The target is an ASCH domain-containing protein from Flavobacterium, and the sequence shown may be only one domain of it. The binder is a nanobody, a single antibody domain that grips its target mostly through three loops, CDR1, CDR2 and CDR3. Numbering runs sequentially along each chain.

Target sequence: MLLTFSKQKFEDLIKKNIKQHTIRADKTNRWKAGNSIQFWNGNPRNTRGKMKPYQFGNAIVDRVLPIEIYPNENKIIVENFTYEKENLDYIAVNDGFDNWEEMKTFFTENFTGKLIIWKDCSWL

Starting nanobody: QVQLVESGGGLVQAGGSLRLSCVVSGSISDQYVMGWYRQAPGKQRELVAAILSIGSTYYVDSVKGRFTISKDNAKKTVYLQMNSLKPEDTADYFCNLQYGPSGKYSVWGQGTQVTVSS

Modelled complex:
Amino acid sequence: MLLTFSKQKFEDLIKKNIKQHTIRADKTNRWKAGNSIQFWNGNPRNTRGKMKPYQFGNAIVDRVLPIEIYPNENKIIVENFTYEKENLDYIAVNDGFDNWEEMKTFFTENFTGKLIIWKDCSWL
Amino acid sequence: QVQLVESGGGLVQAGGSLRLSCVVSGSISDQYVMGWYRQAPGKQRELVAAILSIGSTYYVDSVKGRFTISKDNAKKTVYLQMNSLKPEDTADYFCNLQYGPSGKYSVWGQGTQVTVSS
């Protein structure tokens, strides 16, 4: 299964083990623990740009957890645990943002989806 | 009903290593945040490192590359491995656990002293 990232900073942060998860809508519940992951810089299906998409690594899905993001209430809920205050920065940094304030610029409205956590990374 | 007991503090020379342990007693939720904090005399308590039940870790800049937080679920223990210790790491070290529905429960240990001599 493919995880695509549009920004170079996310590849760098994943390789440094600073970005340790990603958040996706996963409306069809296709992500499961044990699934293979391919990490891609750029979308391999999008050929109209001059950027060449490339795979930079592989991993295995460790866990898939339900997540709800409430940016205007300054809270994130993962499996009935509410992250608030400084704990929001922990989630944000591990998702590849500088802090919760930056994460809110990406999640501007209430969002429901999946927190995808990987293990056993290897780099190409 | 949840209690935290820290151990592993002591006196060590600069450049040395210590491993702190935080043993959790009692029943906790599947989701939690465990953190190591420190407080030097005359200073505010500050975060050192955190580990989330999801496995993610967070470190303050002053300890990145030197300290490692980890957990052993079978022993209900969270560790802080401290390497390349400096005199400025001298402090009381406390573990904190946030747990329960909505993360509403918070408990602190009593602390363990770390002293780093030059």

The site on the target combines a helical stretch (E86, N87, Y90, I91, V93, N94) with neighboring strands (H21, R63, L65, V78, F81, T82, Y83, L115, I117) and the loop residues E79, E84 and K85. It is largely greasy and aromatic, with acids along one edge and a lone arginine, R63, among the strands. In the starting design, binder residues V33, L47, A50, L52 and Y58 lay against Y90, and I54 reached L65 and I117. Polar contacts surrounded them: Q31 to E79, Q98 to N87, and backbone hydrogen bonds from S53 and I54 to R63, T57 to Q20 and S102 to N80. Every structure and every change in binding described here was computed, not measured, and any of it may be wrong.

The first design carried S106->R, in CDR3. Predicted affinity hardly moved, and the parent stayed as it was. S106 had made no steady contact with the target, whereas R106 formed a salt bridge with the target's E86. The charges suit each other, but the benefit was probably offset by the cost of taking both groups out of water.

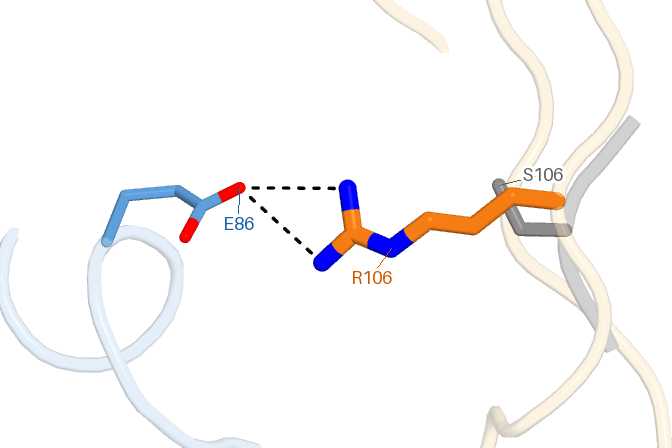
S106->R, with the old side chain in gray, the new one in orange and target residue E86 in blue. In every panel, a dashed line is a polar contact in that particular model; the text follows the consensus of the predictions, so the two can differ.

The next design had S102->G, also in CDR3. Predicted affinity was about the same, so the parent was kept. S102 held the target's N80 through a backbone-to-backbone hydrogen bond, and G102 kept that bond. The serine side chain therefore seems to have mattered little here.

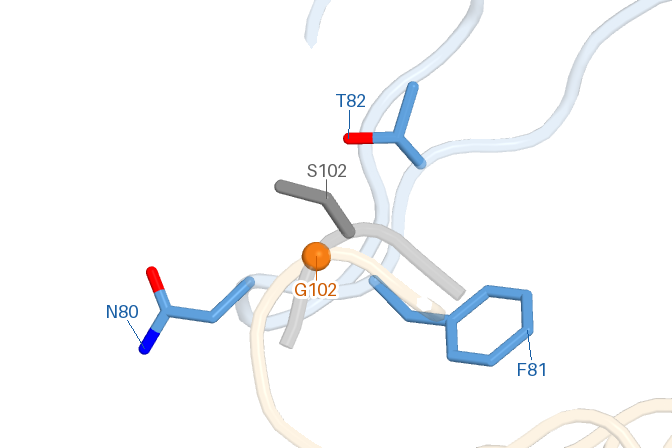
S102->G, with target residues N80, F81 and T82.

Three CDR3 mutations came together in Q98->N/S102->L/G103->M. Predicted affinity fell sharply, and the parent stood. It had a hydrogen bond from Q98 to N87, the backbone bond from S102 to N80, and only light contact from G103 to F81 and T82. The model could not place the new loop reliably, so no contacts can be compared. Two larger greasy side chains may have crowded the loop, but the three mutations cannot be separated.

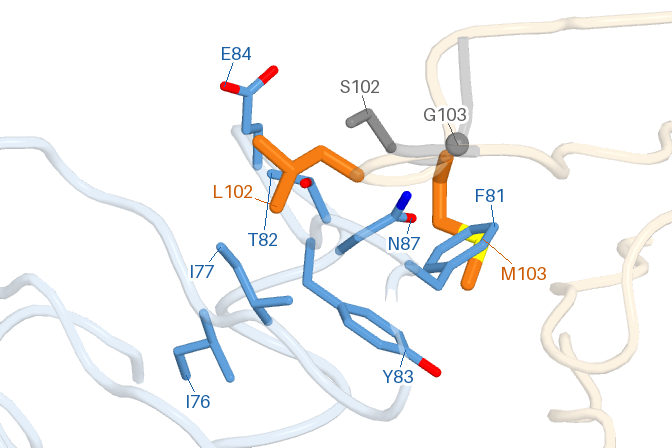
S102->L and G103->M laid onto the earlier design's pose, with target residues I76, I77, F81, T82, Y83, E84 and N87.

I54->E changed the middle of CDR2. Predicted affinity dropped steeply, and the design was set aside. I54 had rested against the target's L65 and I117 while its backbone bonded to R63. No dependable pose was found for E54. Burying a negative charge among greasy residues is costly, which likely outweighed any attraction to R63.

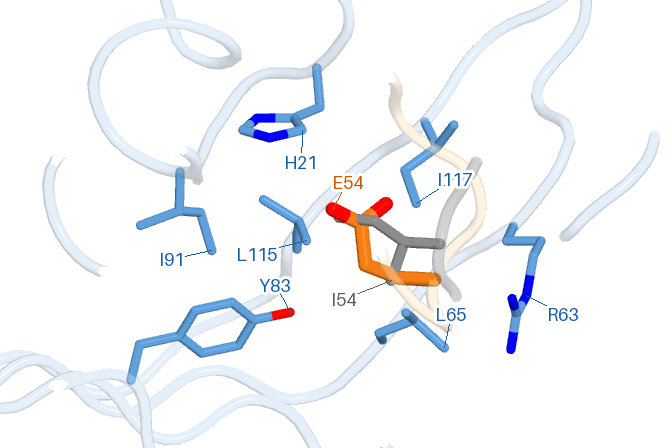
I54->E, with target residues H21, R63, L65, Y83, I91, L115 and I117.

A50->V, at the start of CDR2, came next. Predicted affinity rose, and this design became the parent. Both A50 and V50 touched Y90, but valine offers the aromatic ring more greasy surface, a likely reason for the gain. Nearby, I54 exchanged I117 for L115, S56 gained a hydrogen bond to H21, and V33 and Y58 lost their contacts with Y90 and V93 respectively.

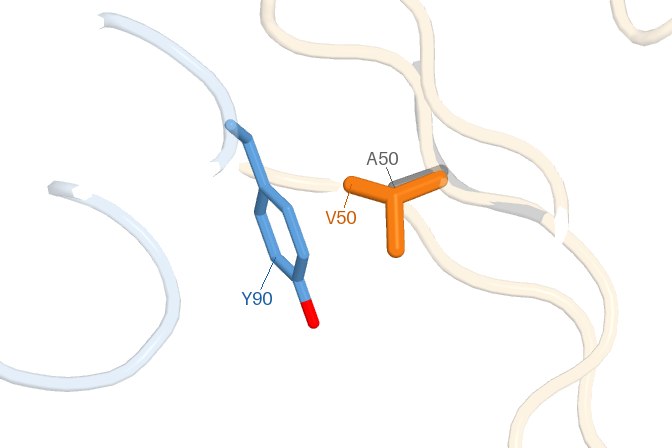
A50->V, with target residue Y90.

S102->P returned to the CDR3 position that had tolerated glycine. Predicted affinity fell heavily, and the parent was unchanged. S102 still made its backbone bond to N80, but the proline design had no trustworthy pose. Proline's side chain closes back onto its own backbone and stiffens it, so the loop probably could not keep the shape it needed.

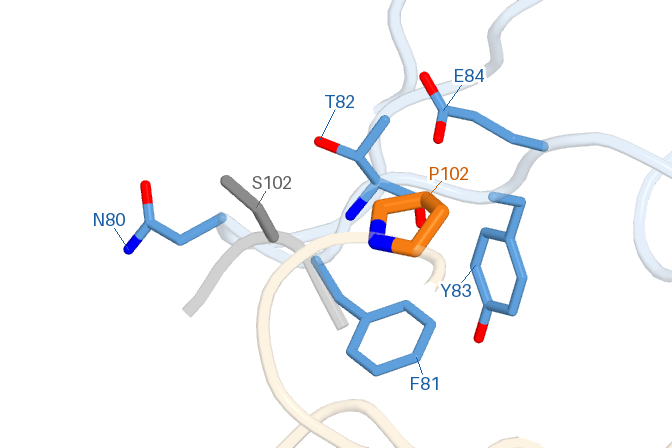
S102->P laid onto the earlier design's pose, with target residues N80, F81, T82, Y83 and E84.

Y58->F removed one hydroxyl at the end of CDR2. Predicted affinity stayed level, and the parent was retained. Tyrosine and phenylalanine both lay against Y90, although I54 lost its contact with L65. The aromatic ring, more than the hydroxyl, appears to do the work at this position.

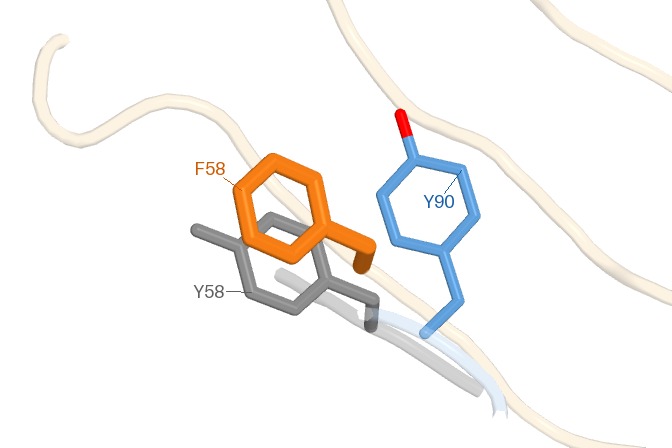
Y58->F, with target residue Y90.

The following design joined G55->D/S56->I in CDR2 with S106->R in CDR3. Predicted affinity rose, and all three mutations were carried forward. G55 had only grazed Q20 and R63, while D55 formed a salt bridge with R63. S56 gave up its hydrogen bond to H21, but I56 lay against H21, I91 and N94. R106 again paired with E86. S53 now bonded to Y83 instead of using its backbone on R63. The new charge pairing and greasy contact may both have helped, but the gain belongs to the set.

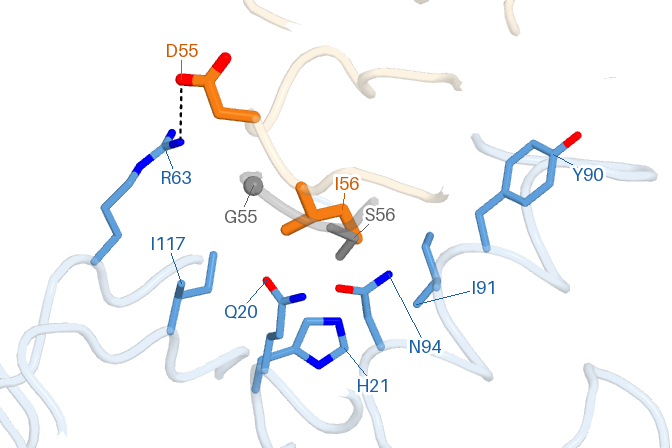
G55->D and S56->I, with target residues Q20, H21, R63, Y90, I91, N94 and I117.

V33->L/S53->V/Y58->Q altered CDR1 and CDR2 at once. Predicted affinity collapsed, and the parent held. V33 had touched F81, but L33 only brushed N87 and Y90. V53 met F81 in place of the serine's hydrogen bond to Y83. Q58 kept contact with Y90 and V93 and added hydrogen bonds to N94 and the backbone of Y90. Meanwhile D55 lost its salt bridge with R63, and L52 lost Y83 and I91. Those losses may explain the fall, though not which mutation caused it.

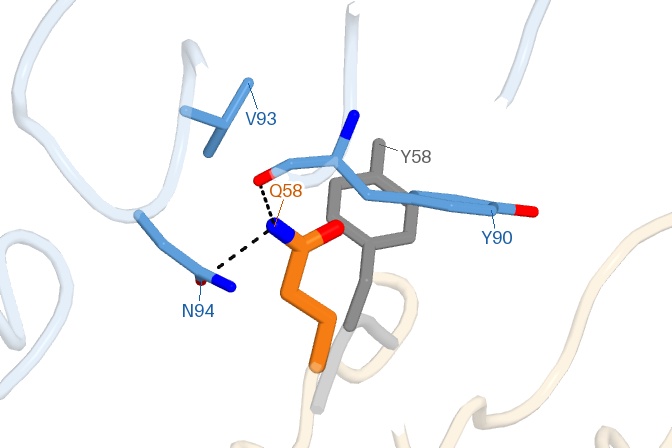
Y58->Q, with target residues Y90, V93 and N94.

S53->T added a single methyl group. Predicted affinity fell, so the parent remained. T53 kept the hydrogen bond to Y83, added a backbone bond to it, and touched both F81 and Y83. I56 lost I91. On contacts alone the design looks no poorer; the extra bulk may simply have fitted badly.

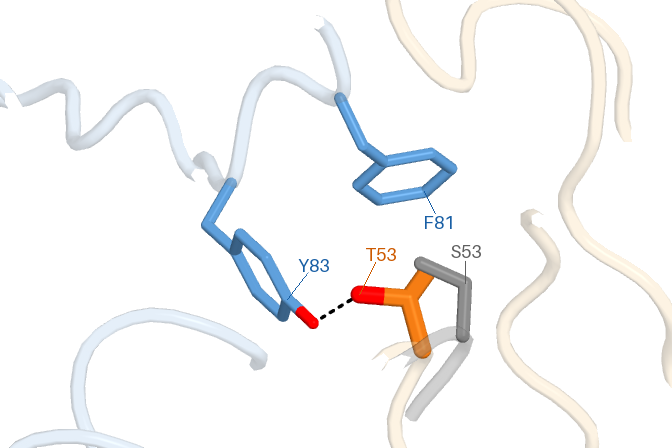
S53->T, with target residues F81 and Y83.

S53->W put a far larger side chain at the same position. Predicted affinity dropped, and the parent carried on. W53 kept the bond to Y83, reached E79 and F81, and regained the backbone bond to R63, while Q31 lost its bond to the backbone of E79. Size is again the likely problem, since the added contacts brought no benefit.

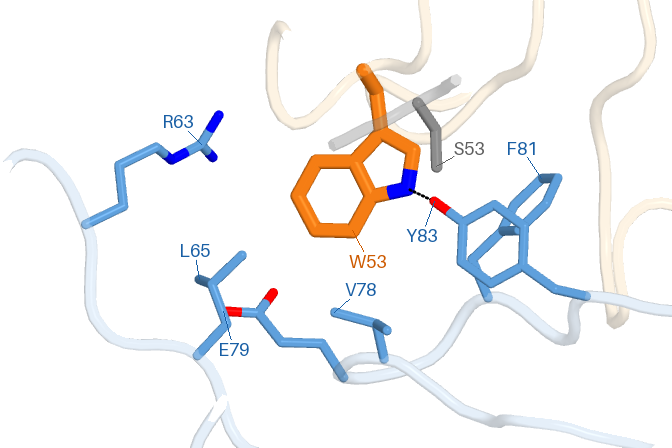
S53->W, with target residues R63, L65, V78, E79, F81 and Y83.

With Y58->V, the aromatic ring at the end of CDR2 was gone. Predicted affinity declined, and the parent was kept. Y58 had covered Y90 and V93; V58 touched only Y90. Contacts from L52 to I91, S53 to Y83 and Q31 to the E79 backbone also disappeared. Valine probably has too little surface to replace the ring.

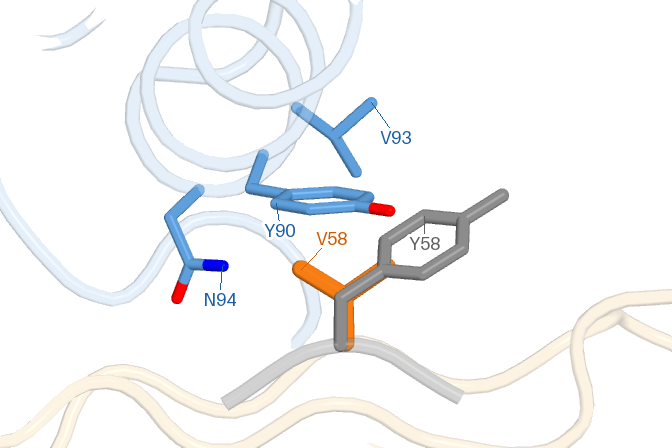
Y58->V, with target residues Y90, V93 and N94.

I56->Y enlarged the neighboring CDR2 position. Predicted affinity went down, leaving the parent in place. Y56 preserved contact with H21, I91 and N94 and even gained a hydrogen bond to H21. Yet S53 lost its bond to Y83, and I54 lost L65. The larger ring may have disturbed its neighbors.

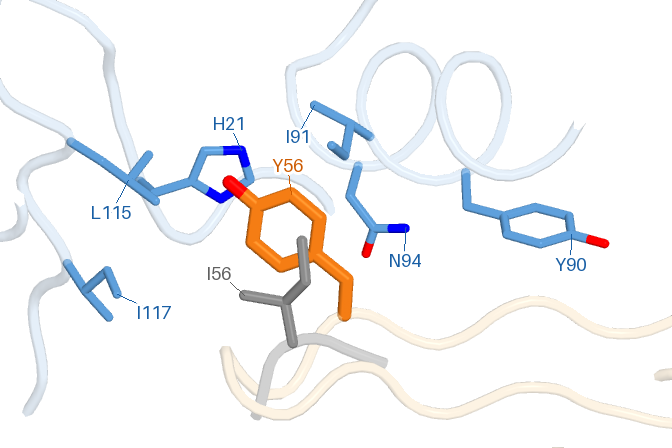
I56->Y, with target residues H21, Y90, I91, N94, L115 and I117.

In CDR1, Q31->I replaced a polar side chain with a greasy one. Predicted affinity rose, and this design became the new parent. Q31 had bonded to the backbone of E79 and touched F81, whereas I31 only skimmed F81. Next door, Y32 picked up F81 and T82, including a hydrogen bond to the T82 backbone. That shift may have compensated for the lost bond.

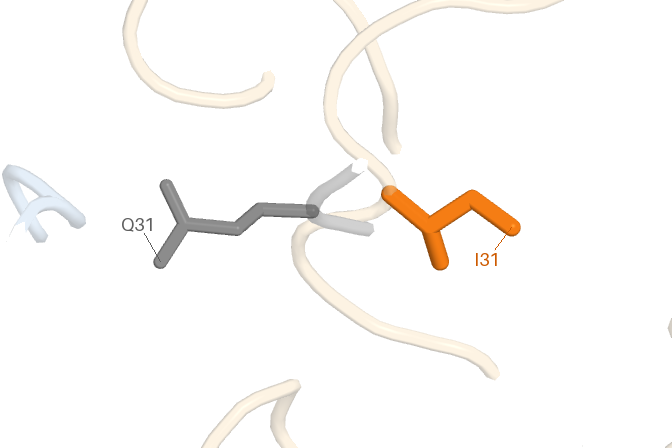
Q31->I, with the old binder laid onto the new pose; no target residue is close enough to be drawn.

L52->Y tested an aromatic residue in the center of CDR2. Predicted affinity fell severely, and the parent stayed. L52 had covered Y83, Y90 and I91. Y52 kept Y83 and gained contact and a hydrogen bond with N87, but lost Y90 and I91. V50 also came away from Y90, and S53 lost its bond to Y83. The bulkier, more polar side chain probably spoiled a close greasy fit.

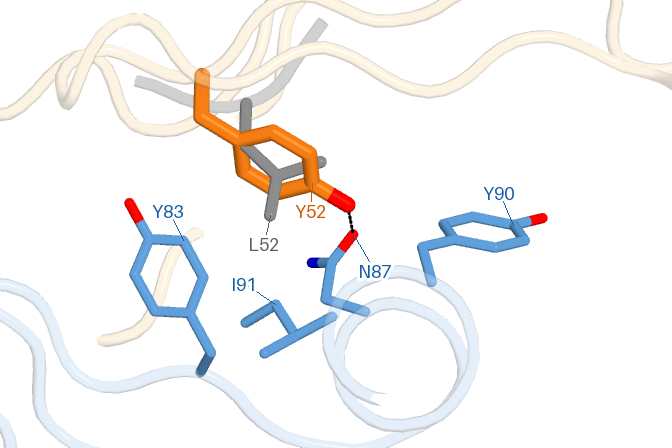
L52->Y, with target residues Y83, N87, Y90 and I91.

V33->Y did something similar in CDR1. Predicted affinity fell, and the parent was not replaced. V33 had merely brushed N87, while Y33 lay against Y90. In exchange, Y32 lost its hydrogen bond to the T82 backbone. The extra size may have pushed on that neighbor.

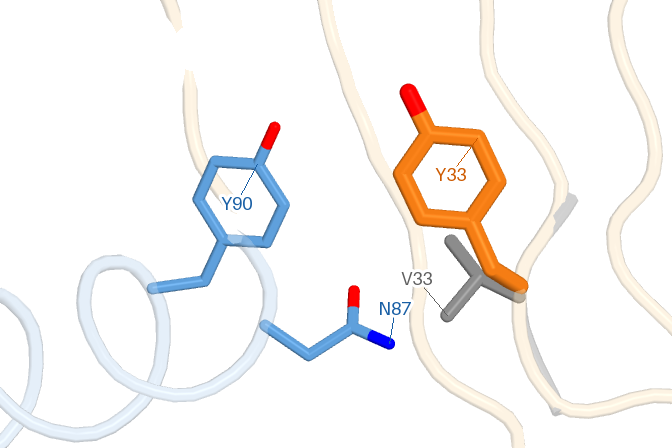
V33->Y, with target residues N87 and Y90.

Y32->I turned to that neighbor itself. Predicted affinity rose, and the mutation was adopted. Y32 had touched F81, T82 and Y83 and bonded to the T82 backbone; I32 kept only Y83. S102 moved into contact with T82 and E84. The contacts do not really account for the gain, though a greasy side chain does suit Y83.

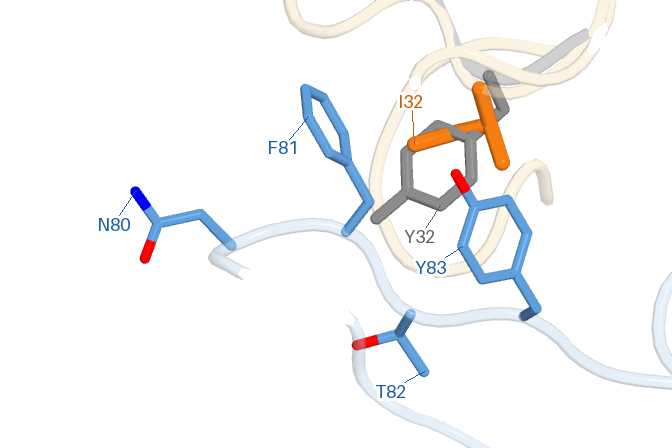
Y32->I, with target residues N80, F81, T82 and Y83.

That last design was the best of all, with predicted affinity far above the start. It combines Q31->I, Y32->I, A50->V, G55->D, S56->I and S106->R.

Best design: QVQLVESGGGLVQAGGSLRLSCVVSGSISDIIVMGWYRQAPGKQRELVAVILSIDITYYVDSVKGRFTISKDNAKKTVYLQMNSLKPEDTADYFCNLQYGPSGKYRVWGQGTQVTVSS

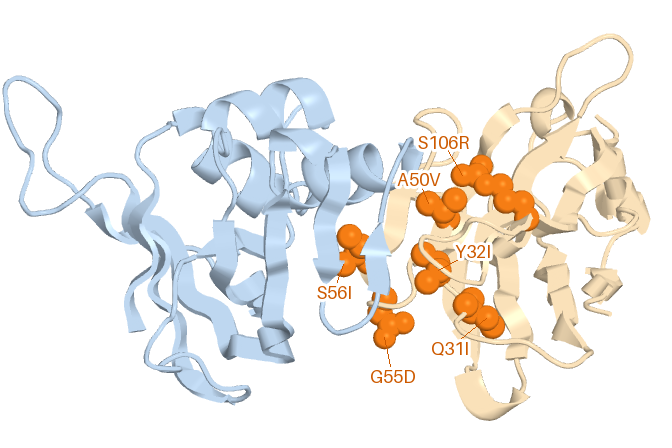
The whole complex, with the target in pale blue, the binder in pale orange and the side chains that differ from the start as orange spheres.

What the predictions favor is a greasy CDR2 core with a few well-placed polar groups. Position 50 wants valine over alanine against Y90, and 52 wants leucine, not tyrosine. Position 54 should stay greasy and uncharged, as isoleucine is. At 58 an aromatic ring serves best: phenylalanine matched tyrosine, while valine did worse. Position 53 favors small serine, since threonine and tryptophan both lost ground despite keeping its bond to Y83. Isoleucine at 56 did better than tyrosine. Aspartate at 55 pairs with R63, but its benefit was seen only alongside I56 and R106, and R106 alone changed little. In CDR1, isoleucine is favored at 31 and 32, and valine over tyrosine at 33. In CDR3, 102 accepts serine or glycine but not proline; larger greasy residues at 102 and 103, and asparagine at 98, are doubtful, having failed only as a group. Above all, avoid buried negative charge at 54, and do not assume that an added contact means a higher predicted affinity.